Mutations in a nanobody designed against a Chloroflexota phenylacetic acid catabolic protein

Starting nanobody (VHH): QVQLVESGGGLVQAGGSLRLSCAASGYISSINYMGWYRQAPGKERELVAGINLRGGSTYYADSVKGRFTISRDNAKNTVYLQMNSLKPEDTAVYYCAAKEYSRRIIYYWGQGTQVTVSS

Target, a phenylacetic acid catabolic protein from Chloroflexota, or possibly one domain of it: MTGTAAARIDNAALFAVLASLADNKQAIGRRYAYWANGAPALEAAVAAAAMTQDEIGHARTLYPLLEDFAQAAADPRQVAPETRTLRYHLAFLDSEFASWSDFVATNFLLDGALTTFFEAAQHSAYEPLRQRARKIVQEEQVHRTHAEGWVRRLAKAGGAVRQALVSSLQRLWQETLCWFGPDDDPVMSQLYREGFIDAPPAELRSRYLQRVMPLLESLAIEMPARFDPESKRWLPGEALPWERWEAGSRRLRPAGQEATEEEQP

Modelled complex:
């Protein structure tokens, strides 16, 4: 048998993850932009403005990929951010940041989780993703340096400033861990099986924890995570709230909110 | 444009081993992923093992982990499936597949090779 060309890509799992990456990048950029004038110092405002442009740029390189999918052709409005009826970004981004510590927590945790995904995609069998992942990972080095610097500064300030940081980290913790999906998530597992990423969801979550936990431990900030010496992996330190996982939008439903009929794959 | 030729199937006793080969020819520079699928009678075709030709990462179905190994000969554009500790449940037609990933995903399939594991 010889190969046949598909008119469009029919891969709901890849579509959903690409849409989630794009939506999160765009939403992060929108939340950062609002804080460019509200940052606590001039250098922070300049950094917020620069990172806003980076995040929006990442989203702009990701959204065009969606047009190649059969899922987009079924409803072209699903690819444009202004016309989407489904939100694929974390619920934390539904609202403006309440404080600079929300900005810092997003920069450290959510940006870090997405970068962990892109690191797993740097050798992706899907060339458009591979190319974008390599560029994004390279640009995210500056974002990581900025995030870690501010985490240190806020933590070392102590008192109410430190507690505001810890509160922001705590409020975002479960959502970023869950973003990779359950250990048996059919969507992320399919991306792994098909060579789009180099690890299954449990391993991605472990890599993300390895990214963030060394700094938090060095600052004596306790988050629900544990290192398992047998597997040599970081693991969640608590049961994650998978009962609130909405697979169609790839996010945790806010606590106390009922599932909606508008959640679609 | 891409042709896949499988070999190495046959009849083997439970606990035995077989090595399947899949040679790719034609316009192979665009192939980014190769894998082995199997289909037993009355069952759906399932992915058994895959290899990303860009980075070399591998995937195995839970039912074959620790028993099967996928590998590639970089010089010959050939992918192998070493099947050890074979069980009657491994009996199936085994198909080689190759995927070209670009702005489109193009699938190429071999003709299949029968593997039969007797108890």
């Amino acid at each position: 048998m010889t190969g046949t060309a598909a008119a469009r890509i029919d891969n709901a799992a890849l579509f959903a993850v690409l849409a989630s990456l794009a939506d999160n990048k765009q939403a992060i950029g929108r939340r950062y932009a609002y804080w460019a004038n509200g940052a606590p110092a001039l250098e922070a405002a300049v950094a917020a403005a620069a990172m806003t442009q980076d995040e929006i740029g990442h989203a702009r390189t990701l959204y065009p990929l969606l047009e190649d999918f059969a899922q987009a052709a079924a409803d072209p409005r699903q690819v444009a951010p202004e016309t989407r009826t489904l939100r694929y970004h974390l619920a934390f981004l539904d609202s403006e940041f309440a404080s600079w510590s929300d900005f810092v927590a997003t920069n450290f945790l959510l940006d870090g989780a997405l970068t962990t995904f892109f690191e797993a995609a740097q050798h992706s069998a899907y060339e458009p993703l591979r190319q974008r992942a390599r560029k994004i990972v390279q640009e995210e080095q500056v974002h990581r340096t900025h995030a870690e610097g501010w985490v240190r500064r806020l933590a070392k300030a102590g008192g109410a400033v430190r507690q505001a940081l810890v509160s922001s980290l705590q409020r975002l913790w479960q959502e970023t861990l869950c973003w990779f999906g359950p250990d048996d998530d059919p969507v992320m597992s399919q991306l792994y099986r098909e060579g789009f990423i180099d690890a299954p969801p449990a391993e991605l979550r472990s890599r993300y924890l390895q990214r963030v936990m060394p700094l938090l431990e060095s600052l004596a900030i306790e988050m629900p995570a544990r290192f398992d010496p047998e597997s040599k992996r970081w693991l969640p330190g608590e049961a994650l709230p998978w009962e609130r996982w909405e697979a169609g939008s790839r996010r945790l439903r806010p606590a106390g909110q009922e599932a909606t009929e508008e959640e679609q794959p | 444009q891409v042709q896949l030729v499988e070999s190495g199937g046959g009849l083997v006793q439970a606990g035995g081993s077989l090595r399947l080969s899949c040679a790719a020819s034609g316009y192979i520079s665009s192939i980014n992923y190769m894998g082995w699928y199997r289909q037993a009678p009355g069952k759906e075709r399932e992915l058994v093992a895959g290899i990303n030709l860009r980075g070399g990462s591998t995937y195995y179905a839970d039912s074959v982990k620790g028993r099967f190994t996928i590998s590639r000969d970089n010089a010959k554009n050939t992918v192998y499936l070493q099947m050890n500790s074979l069980k009657p449940e491994d009996t199936a037609v085994y198909y080689c597949a190759a995927k070209e990933y670009s702005r489109r995903i193009i699938y190429y399939w071999g003709q299949g090779t029968q593997v039969t594991v007797s108890s």

The starting design sat across several target loops and the adjoining helices. Its CDR1 and CDR2 met the target's His123, Ala125, Arg130 and the stretch from Tyr192 to Gly195, with framework Leu47 against target Arg193. CDR3 placed Tyr101 against the target's Ala125, Tyr126 and Phe196, paired Arg103 with target Asp68, and ran along the target's N-terminal segment. Residues are numbered sequentially along each chain, without an antibody numbering scheme, and all mutations were in the nanobody. Nothing was measured in a laboratory: every structure and every effect was computed.

Round 1. With S102Y in CDR3, predicted binding fell sharply relative to the starting design. Ser102 had only grazed the target's Tyr126, Glu127 and Pro128. The tyrosine variant could not be placed reliably on the target, so its contacts offered no explanation. The mutation was dropped.

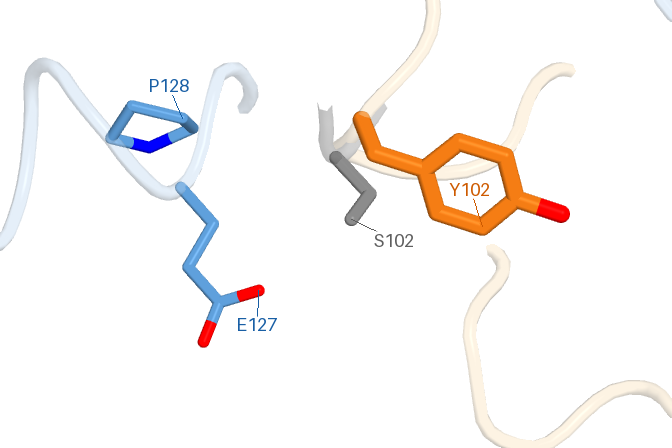
S102Y laid onto the earlier pose near target Glu127 and Pro128, with the old side chain gray, the new one orange and target residues blue. The close-ups each come from a single predicted structure, whose polar contacts are dashed; only those that persist from model to model count as bonds in the text.

Round 2. S57T in CDR2 together with R103L in CDR3 appeared to leave predicted affinity much lower. Ser57 had brushed target Asp198, and Arg103 had formed a salt bridge with target Asp68, which leucine cannot do. No dependable complex emerged, and the loss could not be assigned to either mutation. Neither was kept.

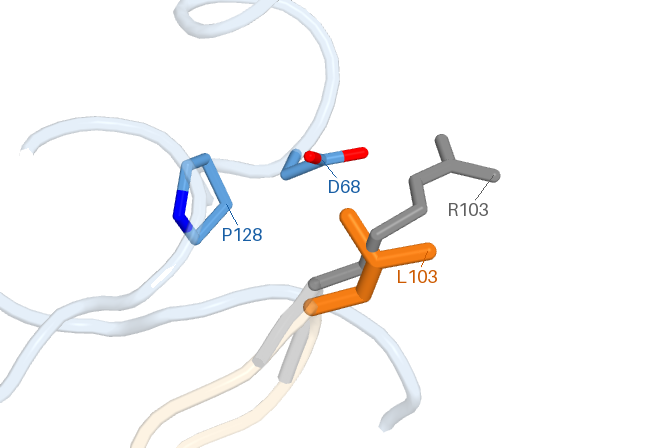
R103L with target Asp68 and Pro128.

Round 3. The reading on G55T in CDR2 was a probable large loss in predicted affinity. Gly55 had lain at the edge of target His123, and the variant's position on the target was uncertain. Glycine permits backbone angles that the branched threonine disfavors, so the loop may have depended on it for its shape. Gly55 stayed.

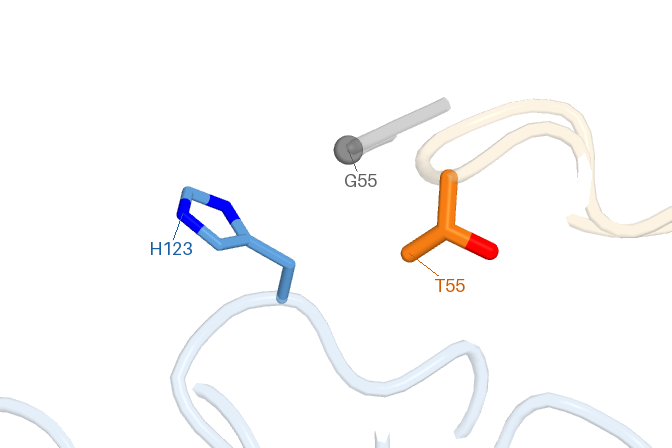
G55T with target His123.

Round 4. When Y59E was made in CDR2, modelled binding dropped steeply. Tyr59 had rested against the target's Tyr192 and Arg193, whereas the variant found no reliable binding mode. Although glutamate can pair with arginine, this patch probably needed the broad ring surface more than a complementary charge. The tyrosine was retained.

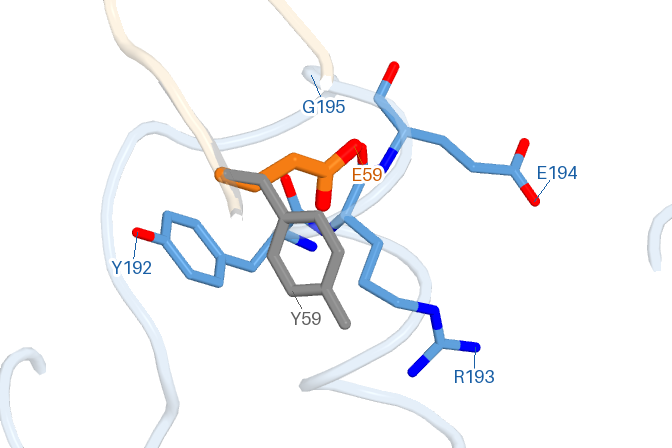
Y59E laid onto the earlier pose, with target Tyr192, Arg193, Glu194 and Gly195.

Round 5. N52S in CDR2 seemed to leave computed affinity far lower. Asn52 had hydrogen-bonded to the backbone of target His123 and touched target Ala125. The variant could not be positioned with confidence, and the shorter serine may have failed to reach that backbone. The starting design remained the best design so far.

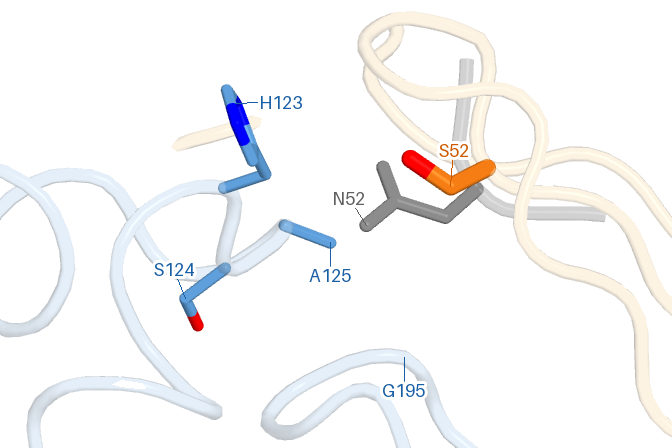
N52S laid onto the earlier pose, with target His123, Ser124, Ala125 and Gly195.

Round 6. For I106S in CDR3, the prediction was a large gain in affinity. Ile106 had leaned on target Ala5, while serine only skimmed target Thr4 and Ala6. Nanobody Ile105 gained a backbone-to-backbone hydrogen bond with target Ala7, Arg104 lost its bond to that residue, and Asn52 lost contact with target Ala125. A smaller side chain may have let the target's N-terminal segment settle differently, although the contacts did not explain the size of the gain. This became the best design so far.

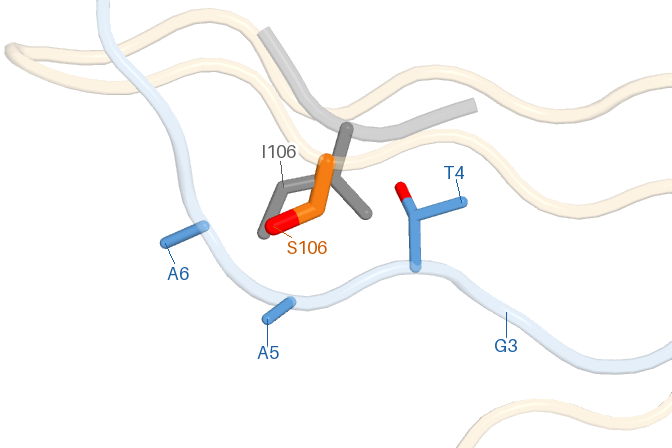
I106S with target Gly3, Thr4, Ala5 and Ala6.

Round 7. With Y107E added in CDR3, predicted binding rose. Tyr107 had shared a backbone hydrogen bond with target Thr4, whereas glutamate made no persistent target contact. The bond between nanobody Ile105 and target Ala7 also disappeared, but Asn52 regained target Ala125 and Arg103 settled against target Leu65 and Pro128. The benefit was therefore probably indirect. Y107E was carried forward with I106S.

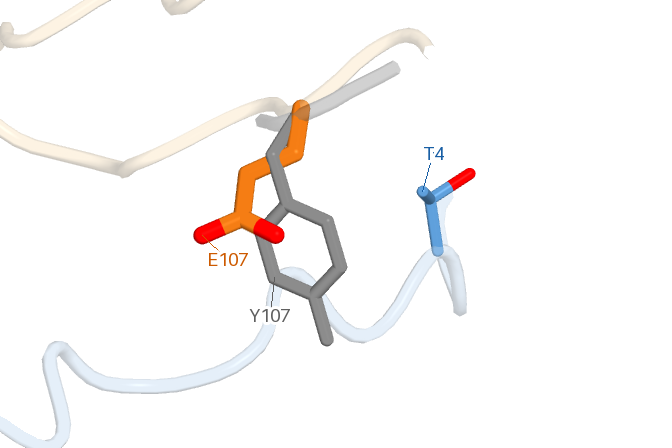
Y107E with target Thr4.

Round 8. R54L in CDR2 appeared to leave predicted affinity where it was. Arg54 had lain against target Arg130 despite their like charges, and leucine kept the contact without the charge. Nanobody Asn32 gained a hydrogen bond to the backbone of target Ala125 and Ser57 met target Asp198, while Asn52 and Arg103 lost the contacts acquired in round 7. Any relief of repulsion may have been small or offset, and the mutation was not adopted.

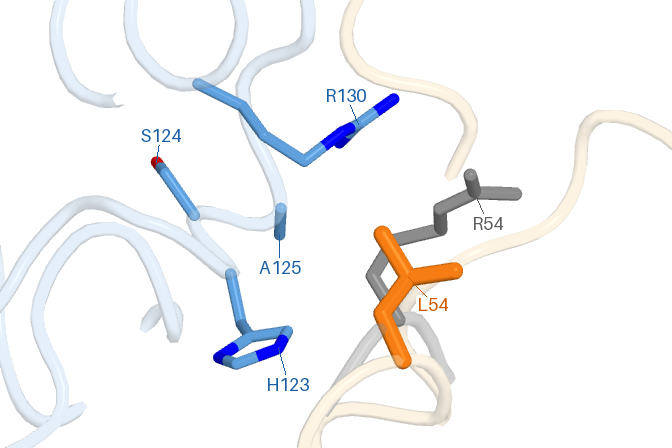
R54L with target His123, Ser124, Ala125 and Arg130.

Round 9. The reading on R103T in CDR3 was probably no real difference in computed affinity. Arg103 had formed a salt bridge with target Asp68, bonded to the backbone of Pro64 and touched Leu65 and Pro128, but it also lay near the like-charged target Arg132. Threonine made only glancing contacts, and nanobody Arg104 came to rest against target Arg8. The salt bridge thus seemed dispensable in this background. Arg103 stayed.

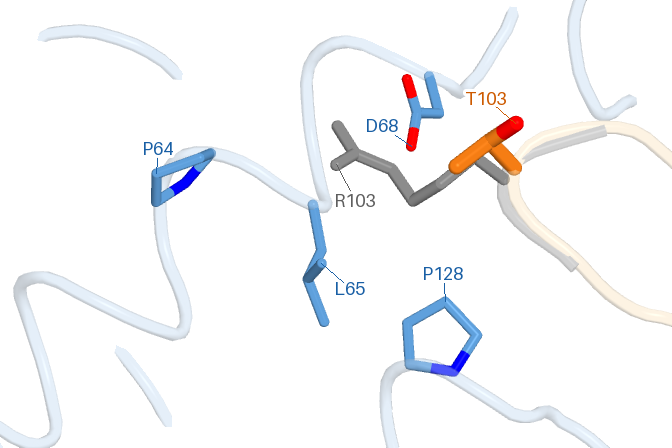
R103T with target Pro64, Leu65, Asp68 and Pro128.

Round 10. When Y33L was made in CDR1, predicted binding declined markedly. Tyr33 had covered the target's Ala125, Glu194 and Gly195 and hydrogen-bonded to the backbone of Arg193. Leucine, shorter and without a hydroxyl, lost the bond and scarcely reached the other three residues. Nanobody Asn52 and Tyr101 also lost contact with target Ala125, suggesting that the tyrosine supported its neighbors. Y33L was discarded.

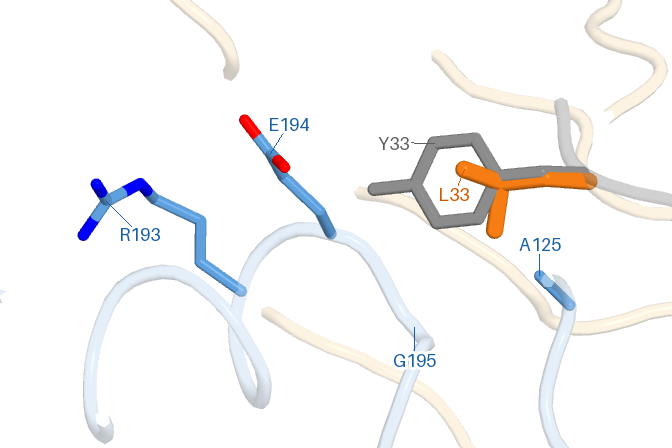
Y33L with target Ala125, Arg193, Glu194 and Gly195.

Round 11. N32R in CDR1 combined with R54K in CDR2 seemed to leave modelled affinity much lower. Arg32 touched target Ala125 as asparagine had, but brought another positive charge near target Arg130. Lys54 kept both the contact and the like charge of Arg54 at that same residue. Added repulsion was a plausible cause, though this round alone could not separate the mutations. Both were dropped.

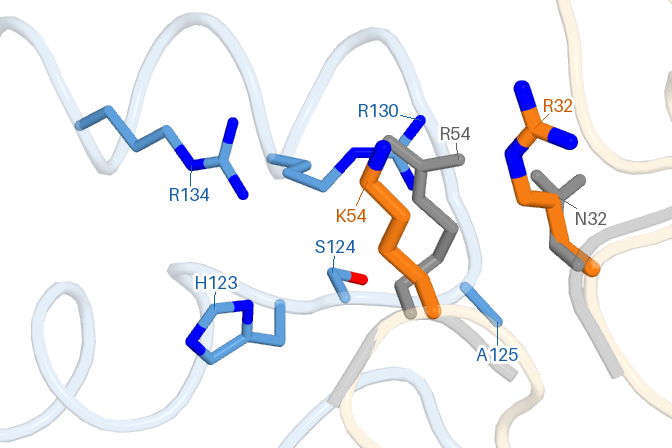
N32R and R54K with target His123, Ser124, Ala125, Arg130 and Arg134.

Round 12. For R54K in CDR2 with Y101F in CDR3, the prediction was essentially unchanged affinity. Lys54 again lay against target Arg130. Phe101 preserved the tyrosine's contacts with target Ala125, Tyr126 and Phe196 and its backbone hydrogen bond with Glu127, so the hydroxyl seemed unnecessary. The tolerance of R54K here pointed to N32R as the likelier cause of the loss in round 11. The best design so far was unchanged.

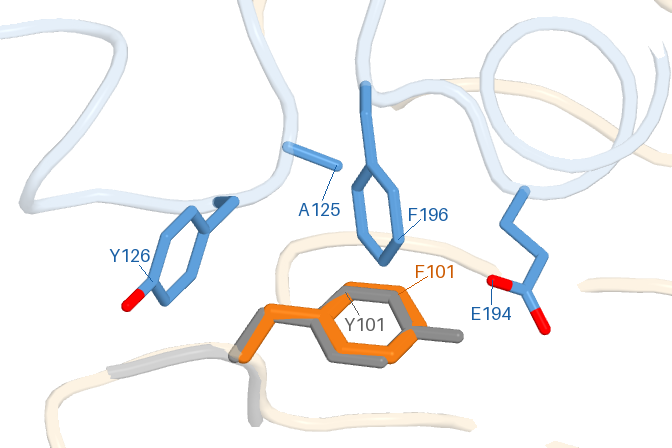
Y101F with target Ala125, Tyr126, Glu194 and Phe196.

Round 13. With S102Y and I105F made together in CDR3, predicted binding went up. Tyr102 lay against target Glu127, which serine had only brushed. Ile105 had touched only target Ile9, whereas phenylalanine also reached Leu14, Tyr126 and Phe196, although nanobody Arg103 lost target Leu65 and Pro128. Fuller coverage of this hydrophobic patch was an attractive explanation, but I105F was never tested alone, and S102Y had been tested alone only in the starting background. Both were carried forward.

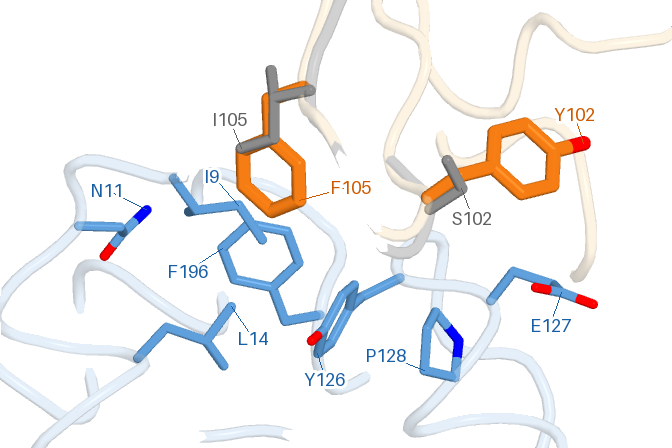
I105F and S102Y with target Ile9, Asn11, Leu14, Tyr126, Glu127, Pro128 and Phe196.

Round 14. Y33H in CDR1 appeared to leave computed affinity far lower. Histidine kept the contact with target Glu194 but lost Gly195 and the hydrogen bond to the Arg193 backbone, and nanobody Arg104 lost a salt bridge with target Asp68. As with leucine, the replacement probably lacked the reach of tyrosine, even though it offered a polar aromatic ring. Tyr33 was retained.

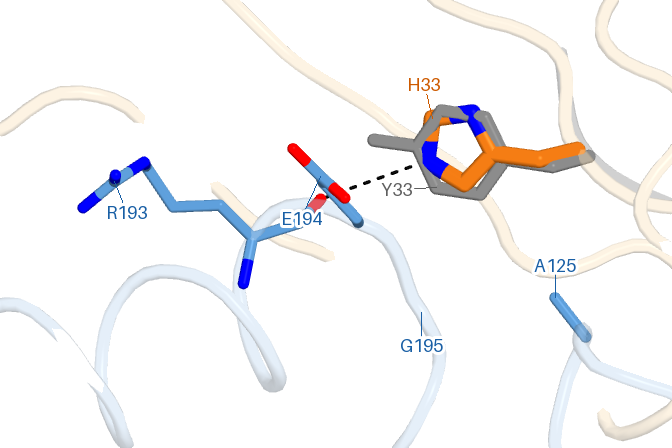
Y33H with target Ala125, Arg193, Glu194 and Gly195.

Round 15. The reading on R104S in CDR3 was probably little change in predicted affinity. Arg104 had bonded to the backbone of target Ala7, touched Arg8 and formed a salt bridge with Asp68, whereas serine merely grazed Ala7 and Ile9. These largely polar contacts may have offered little advantage over interactions with water. The mutation was not adopted.

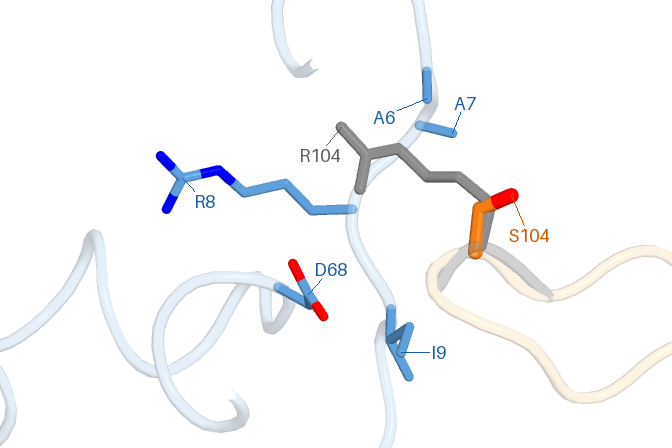
R104S with target Ala6, Ala7, Arg8, Ile9 and Asp68.

Round 16. When Y102R was made in CDR3, modelled binding stayed about level. Arginine lay against target Glu127 as tyrosine had and added a salt bridge to it. The new charge pair brought no evident benefit, which suggested that this position did not specifically need a ring either. Tyr102 stayed.

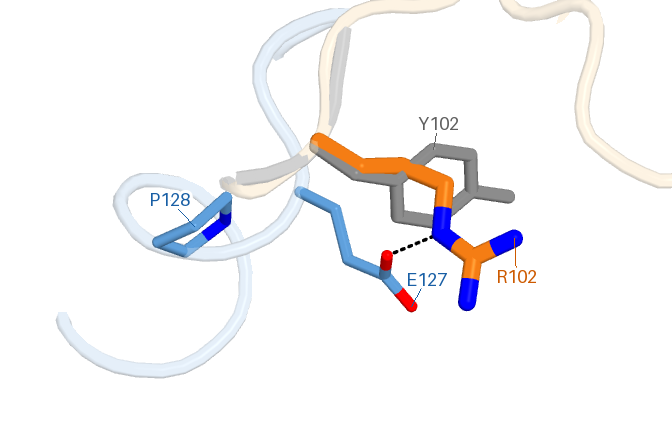
Y102R with target Glu127 and Pro128.

Round 17. Y33N in CDR1 together with F105K in CDR3 seemed to leave predicted affinity greatly reduced. No trustworthy arrangement with the target was obtained. Asparagine was probably too short to replace the Tyr33 bond to the target's Arg193 backbone, and lysine put a charge where phenylalanine had met target Ile9, Leu14, Tyr126 and Phe196. Either could have caused the loss, and neither was kept.

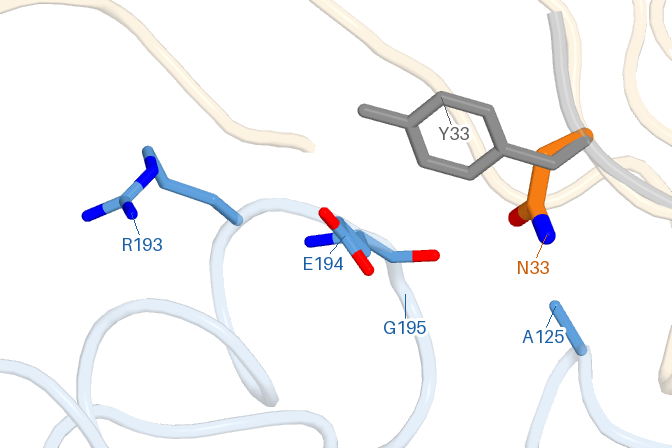
Y33N laid onto the earlier pose, with target Ala125, Arg193, Glu194 and Gly195.

The best design overall came from round 13 and carried S102Y, I105F, I106S and Y107E, all in CDR3. Its interface was modelled with confidence, and its predicted binding was far better than that of the starting design.

Final nanobody: QVQLVESGGGLVQAGGSLRLSCAASGYISSINYMGWYRQAPGKERELVAGINLRGGSTYYADSVKGRFTISRDNAKNTVYLQMNSLKPEDTAVYYCAAKEYYRRFSEYWGQGTQVTVSS

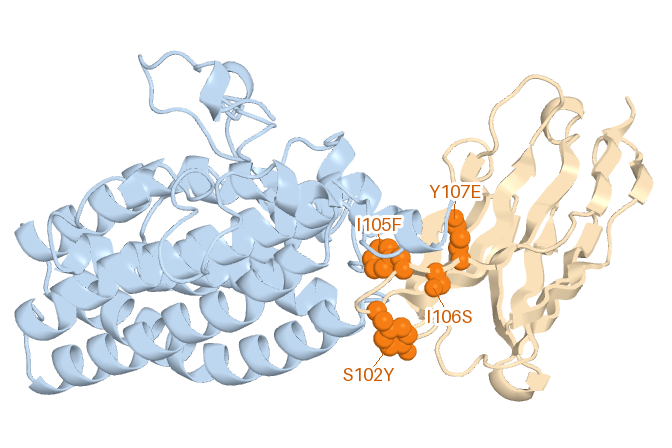
The whole final complex, with the target pale blue, the nanobody pale orange and side chains that differ from the start as orange spheres.

The predictions favored a binder that combined aromatic contacts with hydrogen bonds to the target's backbone. In the nanobody, this meant Tyr33 reaching target Arg193 to Gly195, Tyr59 against target Tyr192 and Arg193, and Asn52 bonded to the backbones of target His123 and Gly195, with Gly55 preserved nearby. Either tyrosine or phenylalanine served at position 101, against target Ala125, Tyr126 and Phe196. Phe105 suited the patch around target Ile9 and Leu14, though its evidence came only from paired mutations. Serine at 106 and glutamate at 107 were preferred over the original isoleucine and tyrosine, despite making little direct contact.

Charge pairing mattered less in the predictions. Nanobody Arg103 and Arg104 could each give up a salt bridge to target Asp68, position 54 tolerated arginine, lysine or leucine, and position 102 accepted tyrosine or arginine once Phe105, Ser106 and Glu107 were present. The predictions argued against shorter side chains at 33 and 52, threonine at 55, glutamate at 59 and, less certainly, a positive charge at 32 beside target Arg130 or at 105 within the hydrophobic patch.